Q: The target here is a secretion system C-terminal sorting domain-containing protein from unclassified Flavobacteriales, and the binder is a 63-residue minibinder.
Target sequence: MTTVDLTVTNASLTLTANQSGATYTWLDCNNGNSVVGNLQSYTATVNGDYAVEITFGSCVNTSARENITGVGIKEITNNIVSIYPNPSTGLFRVNFGNNNSTINYSIISVEGKVVKYEKTNANTTIIDLSNESKGIYFVKITDENNIFIKKLVLE
Starting binder sequence: DEEERYRKQFVEALMLLEKQDLKKAEEILEELMKEFIKYNGADSELYRIVSELYRDVREELKQ

In silico complex, binder last:
């Protein structure tokens, strides 16, 4: 008698079917059960509920739904912070995204000088470099857990 | 000259951090700190910025 293991292990947004030697079909339960993978493991790229259809021998069984949250949080240090326009003639609008953290930012010249330093709890700010020499600068943005650096072009 | 080389390495570290390559950036920053201590002393404004950046990078790498 063949028993199918329908349990799924979730580690770091990667779901692994615990039954080996089977055929796997990963389903996005929030998108009409669309197929998103066919390996024993699947790494989610979108938050949502996922299940795996496991075919072992002549038996086809589907796992319970596994809810995935936190997609994008680890990517967000680069993808949430946006700066525009860049290049700019003076004003750079910075969007830090949704946060509950104090954000520190500093503007550093290529000569190694800190031109500006601020702390903010706001989700957006404006960096005004209109009185600075044209050229390349870097903004260093830090919160509790992350550092993000972006090149600024002042023209 | 030596100042221009240090500034070039500093900019390289910043570019690596922009690409989220923290380990390579940490290596360059550590090397810069060693060279500043050996040849220029630890009192320069660039050294201070490099050391602060190094500490920030190491804090993130602990995560």
């Amino acid at each position: 008698m063949t028993t199918v293991d329908l349990t799924v292990t979730n580690a770091s947004l990667t779901l692994t079917a615990n039954q080996s030697g089977a055929t796997y079909t990963w389903l996005d339960c929030n998108n009409g059960n669309s197929v998103v993978g066919n390996l024993q493991s699947y790494t989610a790229t979108v938050n949502g509920d996922y299940a795996v259809e496991i075919t072992f021998g002549s038996c086809v069984n589907t796992s319970a739904r596994e809810n995935i949250t936190g997609v994008g949080i680890k990517e967000i240090t680069n993808n949430i912070v946006s700066i525009y326009p860049n290049p700019s003639t003076g004003l750079f609008r910075v969007n830090f995204g949704n946060n509950n953290s104090t954000i520190n930012y500093s503007i550093i010249s290529v000569e190694g000088k800190v031109v500006k330093y601020e702390k903010t709890n706001a989700n957006t700010t404006i960096i005004d470099l209109s009185n600075e020499s044209k050229g390349i600068y870097f903004v260093k943005i830090t919160d509790e857990n992350n550092i993000f650096i972006k090149k600024l072009v002042l023209e | 000259d030596e100042e221009e080389r240090y500034r070039k390495q500093f900019v390289e570290a910043l570019m690596l951090l922009e690409k989220q390559d923290l380990k390579k950036a940490e290596e360059i920053l550590e090397e810069l700190m060693k060279e500043f201590i050996k040849y220029n002393g630890a009192d320069s404004e660039l050294y201070r910025i490099v050391s602060e950046l190094y500490r920030d990078v190491r804090e993130e790498l602990k995560q």
How does the starting design sit?

A: Every structure and every outcome discussed here is a computer prediction, not a laboratory measurement. In the model, the binder lays helix 1 and helix 3 across the target. From helix 1, Phe10, Val11, Leu14, Met15 and Leu17 cover the target's Ile108, Val110, Phe138 and Ile149, while Arg7 reaches the target's Glu111 and Glu18 lies along its Ile149, Lys150 and Lys151. From helix 3, Ile49 sits over the target's Gly112, Lys113 and Val114, Leu53 lies against its Lys140, Asp56 forms a salt bridge with that lysine, and Glu60 meets its Asn146 and Ile147.

Q: Take three replacements on helix 3: I49T, L53T and D56E. Is the mutant weaker or stronger?

A: Stronger, by prediction, so all three are carried forward. Thr53 now hydrogen-bonds to the target's Lys140, where Leu53 only lay against it. Glu56 keeps the salt bridge to Lys140 and also touches the target's Thr142 and Ile147. Thr49 keeps only Val114. The pose shifts as well, so credit can't be divided, but polar and acidic side chains plausibly suit a lysine better than leucine does.

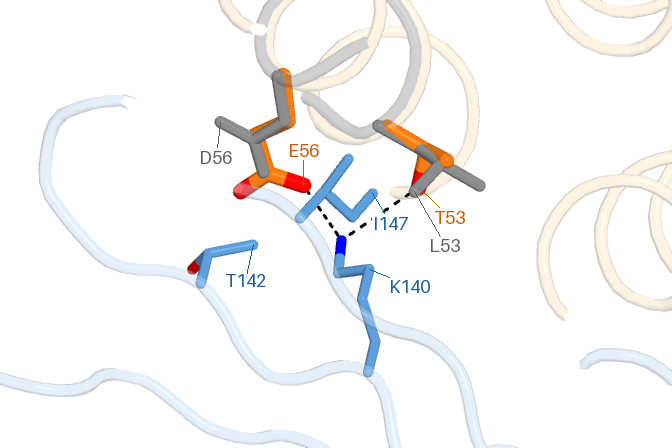
D56E and L53T near the target's Lys140, Thr142 and Ile147, with the old side chains in gray, the new in orange and the target's residues in blue. Dashes in these pictures mark polar contacts in a single prediction; a bond that most other predictions lack is treated as absent in the text.

Q: Next come V11N and E18Y on helix 1, with E45M on helix 3. Would they leave the binder binding any differently from the current lead?

A: Yes, far more weakly, according to the prediction, and the lead stays. Val11 had rested on the target's Val110 and Phe138, and Glu18 on its Ile149 and Lys150; Glu45 only grazed Val114. The mutant has no reliably predicted position, so its new contacts can't be read. One likely factor is polar Asn11 facing a nonpolar patch.

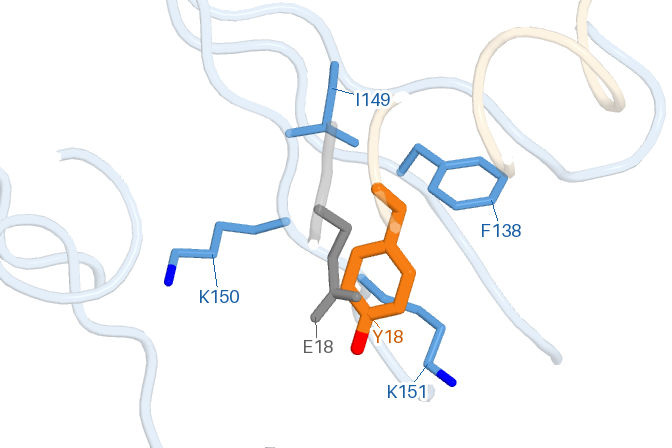
E18Y beside the target's Phe138, Ile149, Lys150 and Lys151.

Q: Do R7N on helix 1, E52R on helix 3 and Q63N in the C-terminal loop sacrifice binding strength?

A: Yes, some predicted strength is sacrificed, and the lead is unchanged. Asn7 still lies against the target's Glu111 but loses Arg7's hydrogen bonds to the backbone of Glu111 and Gly112. Asn63 keeps its hydrogen bond to the backbone of Asn145. Arg52 puts a positive charge close to the target's Lys140, and that repulsion is a plausible cost.

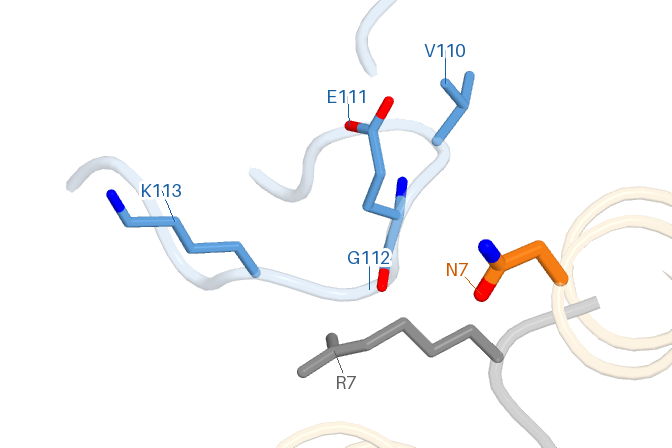
R7N near the target's Val110, Glu111, Gly112 and Lys113.

Q: True or false: the mutant with R7Y, K19L and Q63Y is predicted to bind less tightly than the current lead.

A: True, it is predicted to bind less tightly, so none of the three is kept. Tyr7 and Tyr63 still touch the target's Glu111 and Asn145, but both positions lose their hydrogen bonds to the target's backbone. Residue 19, at the end of helix 1, has no lasting contact either way. The pose shifts: Phe10 and Leu14 leave the target's Ile108, while Glu18 gains a hydrogen bond to the backbone of Lys151. The contacts don't settle which replacement matters most.

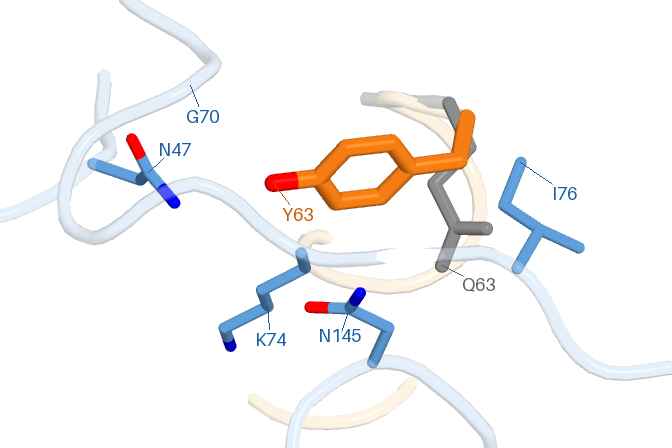
Q63Y near the target's Asn47, Gly70, Lys74, Ile76 and Asn145, with the old binder laid onto the new pose.

Q: Now a single replacement on helix 3, E45D. Weaker or stronger?

A: Neither; predicted binding is about the same, and the lead stays as it was. Glu45 only brushes the target's Val114, and the shorter Asp45 doesn't hold even that. With so little contact at stake, a small effect is unsurprising.

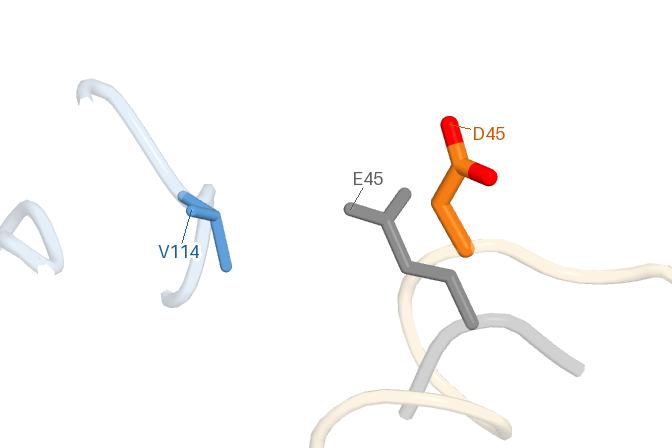
E45D near the target's Val114.

Q: Would L14M, alone in the middle of helix 1, leave the binder binding any differently from the current lead?

A: Yes, more strongly, the prediction says, and Met14 is carried forward. Leu14 covered the target's Ile108 and Phe138; Met14 keeps Phe138 and reaches Ile149 instead. Around it, Met15 now touches the target's Lys151, Glu45 meets Lys113, and Thr49 trades Val114 for Ile108, while Arg7 loses its hydrogen bond to Gly112. As the only replacement, L14M earns the gain, probably because a long, flexible, nonpolar side chain suits this greasy surface.

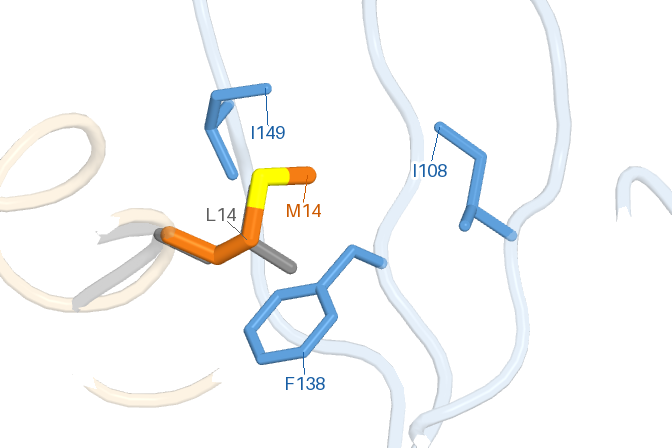
L14M near the target's Ile108, Phe138 and Ile149, with the old binder laid onto the new pose.

Q: Do E4M on helix 1 and R48K and E59M on helix 3 sacrifice binding strength?

A: No, predicted strength is essentially preserved, though nothing is gained and the lead stands. None of the original three holds a lasting contact with the target. Met4 and Lys48 don't either, and Met59 only skims the target's Glu144 and Asn145. These positions seem to lie largely outside the interface.

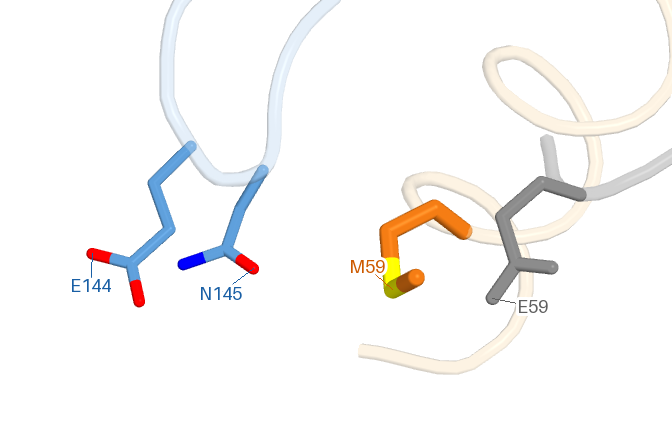
E59M near the target's Glu144 and Asn145.

Q: True or false: a mutant with F10Y on helix 1, Q20M in the loop after it and E60Q on helix 3 is predicted to bind less tightly than the current lead.

A: True, it is modelled as binding less tightly, and the lead is kept. Tyr10 holds the target's Gly112 but loses Ile108. Met20 gains fuller contact with Phe148. Gln60 keeps a hydrogen bond to the backbone of Ile147 but loses Glu60's salt bridge with the target's Lys74. Losing that charge pairing may contribute, though the three changes can't be separated.

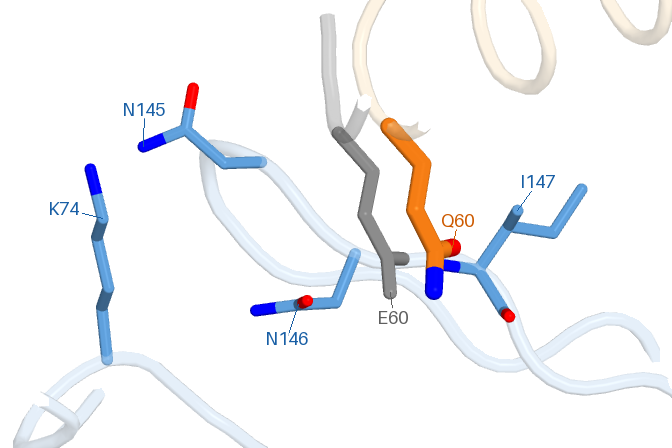
E60Q near the target's Lys74, Asn145, Asn146 and Ile147.

Q: Consider R7F and L17Y on helix 1 with E56T on helix 3. Weaker or stronger?

A: Weaker, and by a wide margin in the prediction, so the lead remains. Arg7 had lain against the target's Glu111, Leu17 against Ile149, and Glu56 against Lys140, Thr142 and Ile147, with a salt bridge to Lys140. The mutant can't be placed with confidence, so its contacts are unknown. Thr56 has no charge to pair with Lys140, which is one plausible loss.

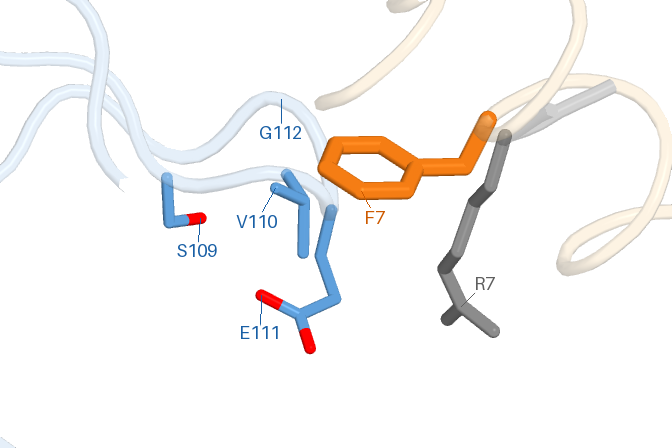
R7F near the target's Ser109, Val110, Glu111 and Gly112, with the mutant laid onto the earlier design's pose.

Q: Would R7W, T49R and E60Q together leave the binder binding any differently from the current lead?

A: Yes, far more weakly, as computed, and all three are dropped. Trp7 moves from the target's Glu111 to Gly112. Arg49 touches Val114 but loses Thr49's contact with Ile108 and its hydrogen bond to the backbone of Gly112. Gln60 again loses the salt bridge to Lys74. Nearby, Phe10 leaves both Ile108 and Gly112, and Glu45 leaves Lys113. The much larger Arg49 may crowd this edge, but the trial doesn't isolate it.

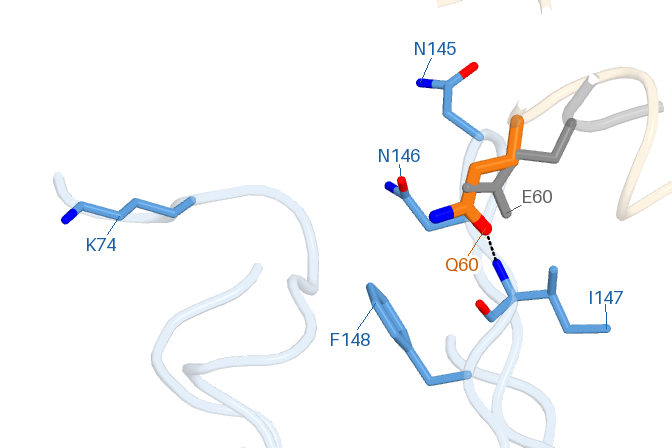
E60Q near the target's Lys74, Asn145, Asn146, Ile147 and Phe148.

Q: Do V11L, M15K and E18Y, all on helix 1, sacrifice binding strength?

A: Yes, a great deal of predicted strength is sacrificed, and the lead stays. Leu11 actually adds the target's Phe138 to Val110. Lys15 keeps Phe138 but loses Lys151. Tyr18 touches Phe138, Ile149 and Lys151, yet gives up Glu18's hydrogen bond to the backbone of Lys151. Met14 swaps Phe138 for Ile108, Thr49 and Thr53 gain contact with Val114 and Lys140, and Phe10 and Glu45 lose Gly112 and Lys113. A likely factor is charge: near the target's Lys150 and Lys151, a negative side chain goes and a positive one arrives.

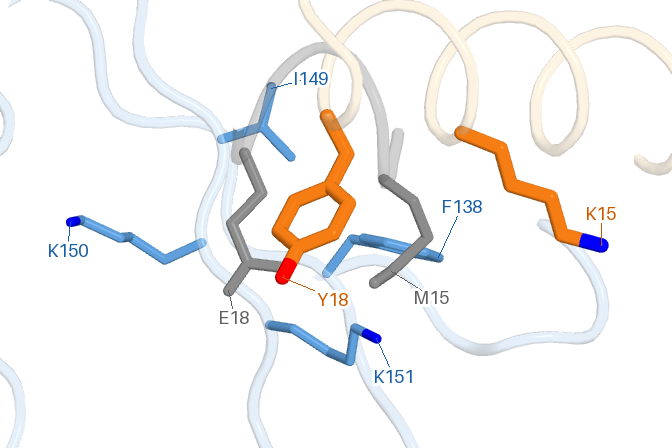
E18Y and M15K near the target's Phe138, Ile149, Lys150 and Lys151.

Q: True or false: the mutant with R7K and L17V on helix 1 and Q20R in the following loop is predicted to bind less tightly than the current lead.

A: False; it is predicted to bind more tightly, and all three are carried forward. Lys7 stays against the target's Glu111, and Val17 against its Ile149. Arg20 turns Gln20's slight touch on Phe148 into full contact and adds a hydrogen bond to the backbone of Ile147. The new contacts all come from Arg20, so its longer, polar side chain is the likeliest source of the gain, though it wasn't tried alone.

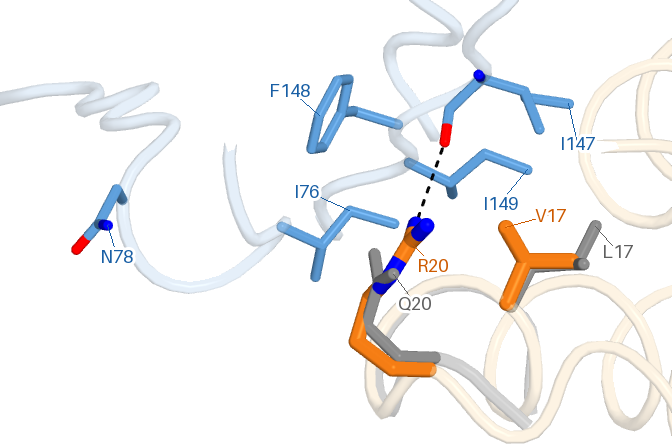
Q20R and L17V near the target's Ile76, Asn78, Ile147, Phe148 and Ile149.

Q: Now V17T on helix 1, with E45L and E59A on helix 3. Weaker or stronger?

A: Weaker, by prediction, and the lead holds. Thr17 still covers the target's Ile149. Leu45 gives up Glu45's contact with Lys113 for a faint one with Gly112, and Ala59 loses a marginal touch on Glu144 and Asn145. Leu45 has no charge to offer Lys113, which may explain part of the drop.

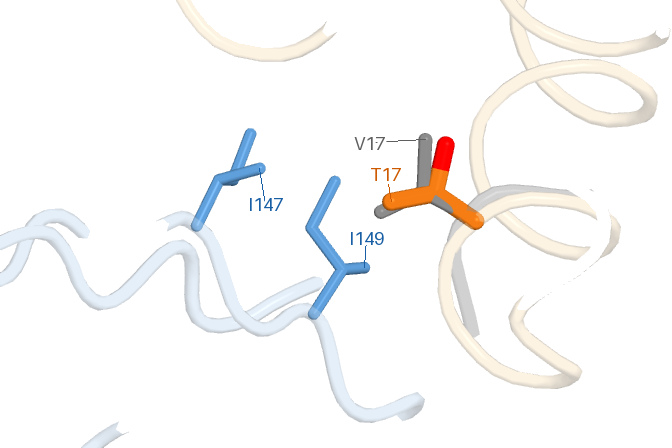
V17T near the target's Ile147 and Ile149.

Q: Would M14Q on helix 1, with E56V and E60Q on helix 3, leave the binder binding any differently from the current lead?

A: Yes, more weakly, in the model's estimate, so none is kept. Gln14 still touches the target's Phe138 and Ile149. Val56 loses Lys140 and its salt bridge, though Glu52 picks up a salt bridge there instead. Gln60 gains a hydrogen bond to Asn146 and keeps the one to the backbone of Ile147. Phe10 loses Ile108, and Gln63 loses Asn145. Polar Gln14 against a nonpolar patch is one possible cost among several.

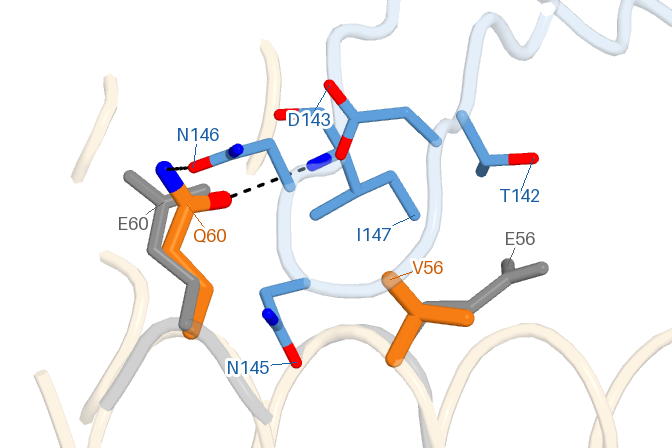
E60Q and E56V near the target's Thr142, Asp143, Asn145, Asn146 and Ile147, with the old binder laid onto the new pose.

Q: Does K7E, a lone charge reversal on helix 1, sacrifice binding strength?

A: No, predicted strength is roughly preserved, but it doesn't improve, so Lys7 stays. Glu7 still lies against the target's Glu111 despite the matching negative charge, and Thr49 gains contact with Gly112. Charge at this edge position appears to count for little.

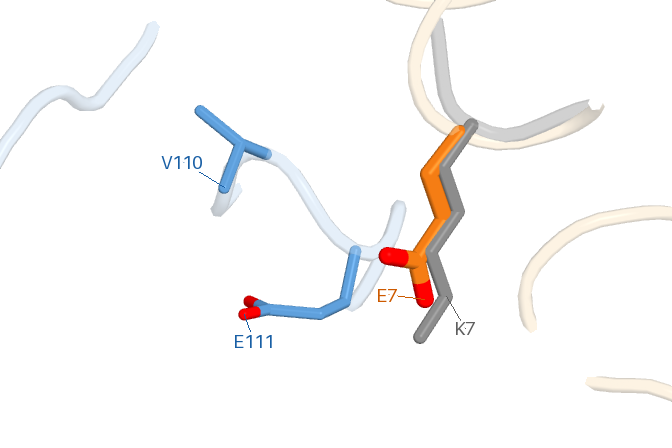
K7E near the target's Val110 and Glu111.

Q: True or false: the mutant with K7Y and M14K on helix 1 and E59N on helix 3 is predicted to bind less tightly than the current lead.

A: True, it is expected to bind less tightly, and the lead is unchanged. The binder settles in a different pose, where Tyr7, Lys14 and Asn59 all lack lasting contact with the target. Lys7 had met Glu111, and Met14 had covered Phe138 and Ile149. A charged Lys14 is probably a poor match for those two nonpolar residues.

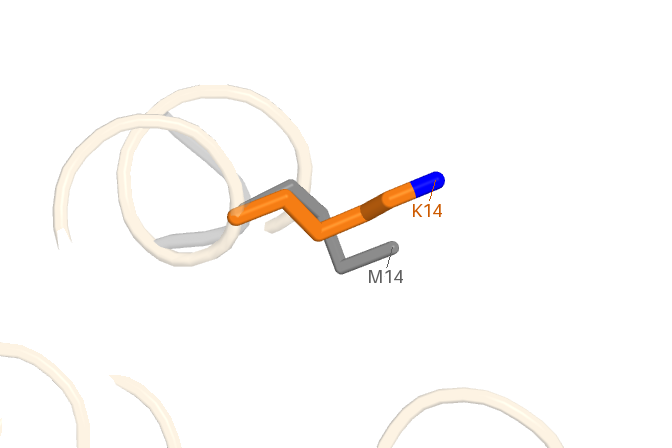
M14K, with the old binder laid onto the new pose and no target residue close enough to be drawn.

Q: Last, F10M and E18S on helix 1 with T53N on helix 3. Weaker or stronger?

A: Weaker, by a large predicted margin, so the lead stands. Phe10 had covered the target's Ile108 and Gly112, Glu18 had touched Ile149 and Lys150 and hydrogen-bonded to the backbone of Lys151, and Thr53 had hydrogen-bonded to Lys140. The mutant's position is too uncertain to show what replaces them. Short, uncharged Ser18 probably can't do Glu18's work beside the lysines.

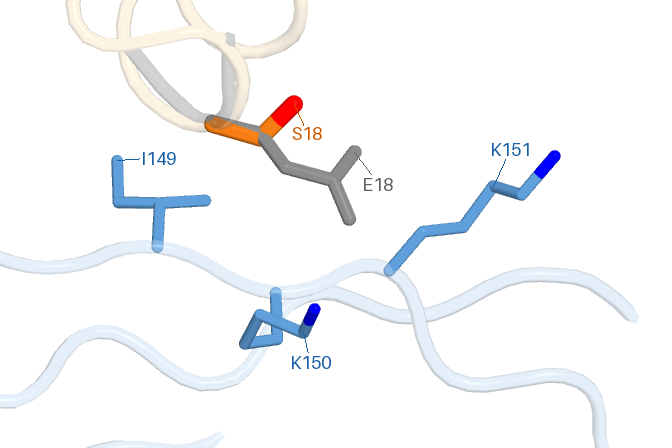
E18S near the target's Ile149, Lys150 and Lys151, with the mutant laid onto the earlier design's pose.

Q: Which design ends up best?

A: The one carrying R7K, L14M, L17V, Q20R, I49T, L53T and D56E, which is predicted to bind far more strongly than the start.
Final binder sequence: DEEERYKKQFVEAMMLVEKRDLKKAEEILEELMKEFIKYNGADSELYRTVSETYREVREELKQ

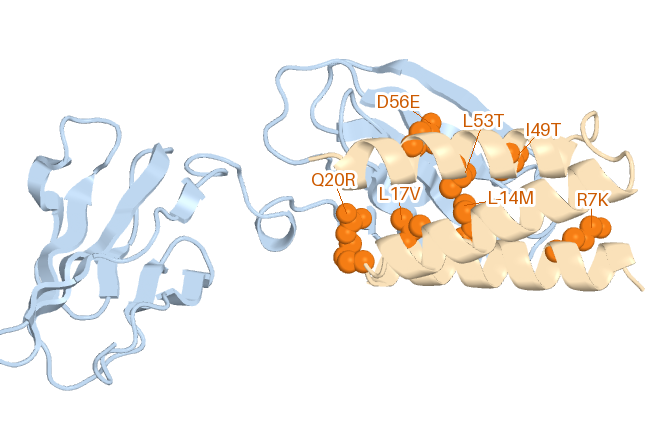
The whole final complex, with the target in pale blue, the binder in pale orange and the side chains that differ from the start as orange spheres.

Q: So what does this target want from a binder?

A: The predictions favor a nonpolar stripe on helix 1: Phe10, Val11, Met14, Met15 and Val17 over the target's Ile108, Val110, Phe138 and Ile149. Met14 has the clearest support, since it helps on its own; polar or charged residues there appear only in weaker mutants. Beside the stripe, the predictions favor keeping Glu18 near Lys150 and Lys151, as every mutant that replaces it falls far behind, though always with other changes.

On helix 3, they favor Thr49, Thr53 and Glu56, the last two serving Lys140, and an acid at position 45, where Asp does as well as Glu. Glu60 is best left alone, since E60Q appears only in weaker mutants, never by itself. In the loop, Arg20 looks useful for reaching Ile147 and Phe148. Position 7 accepts Lys or Glu, while its aromatic replacements all sit in weaker combinations. What to avoid, on this evidence, is polarity within the stripe, added positive charge near the target's lysines, and the loss of the acids that face them.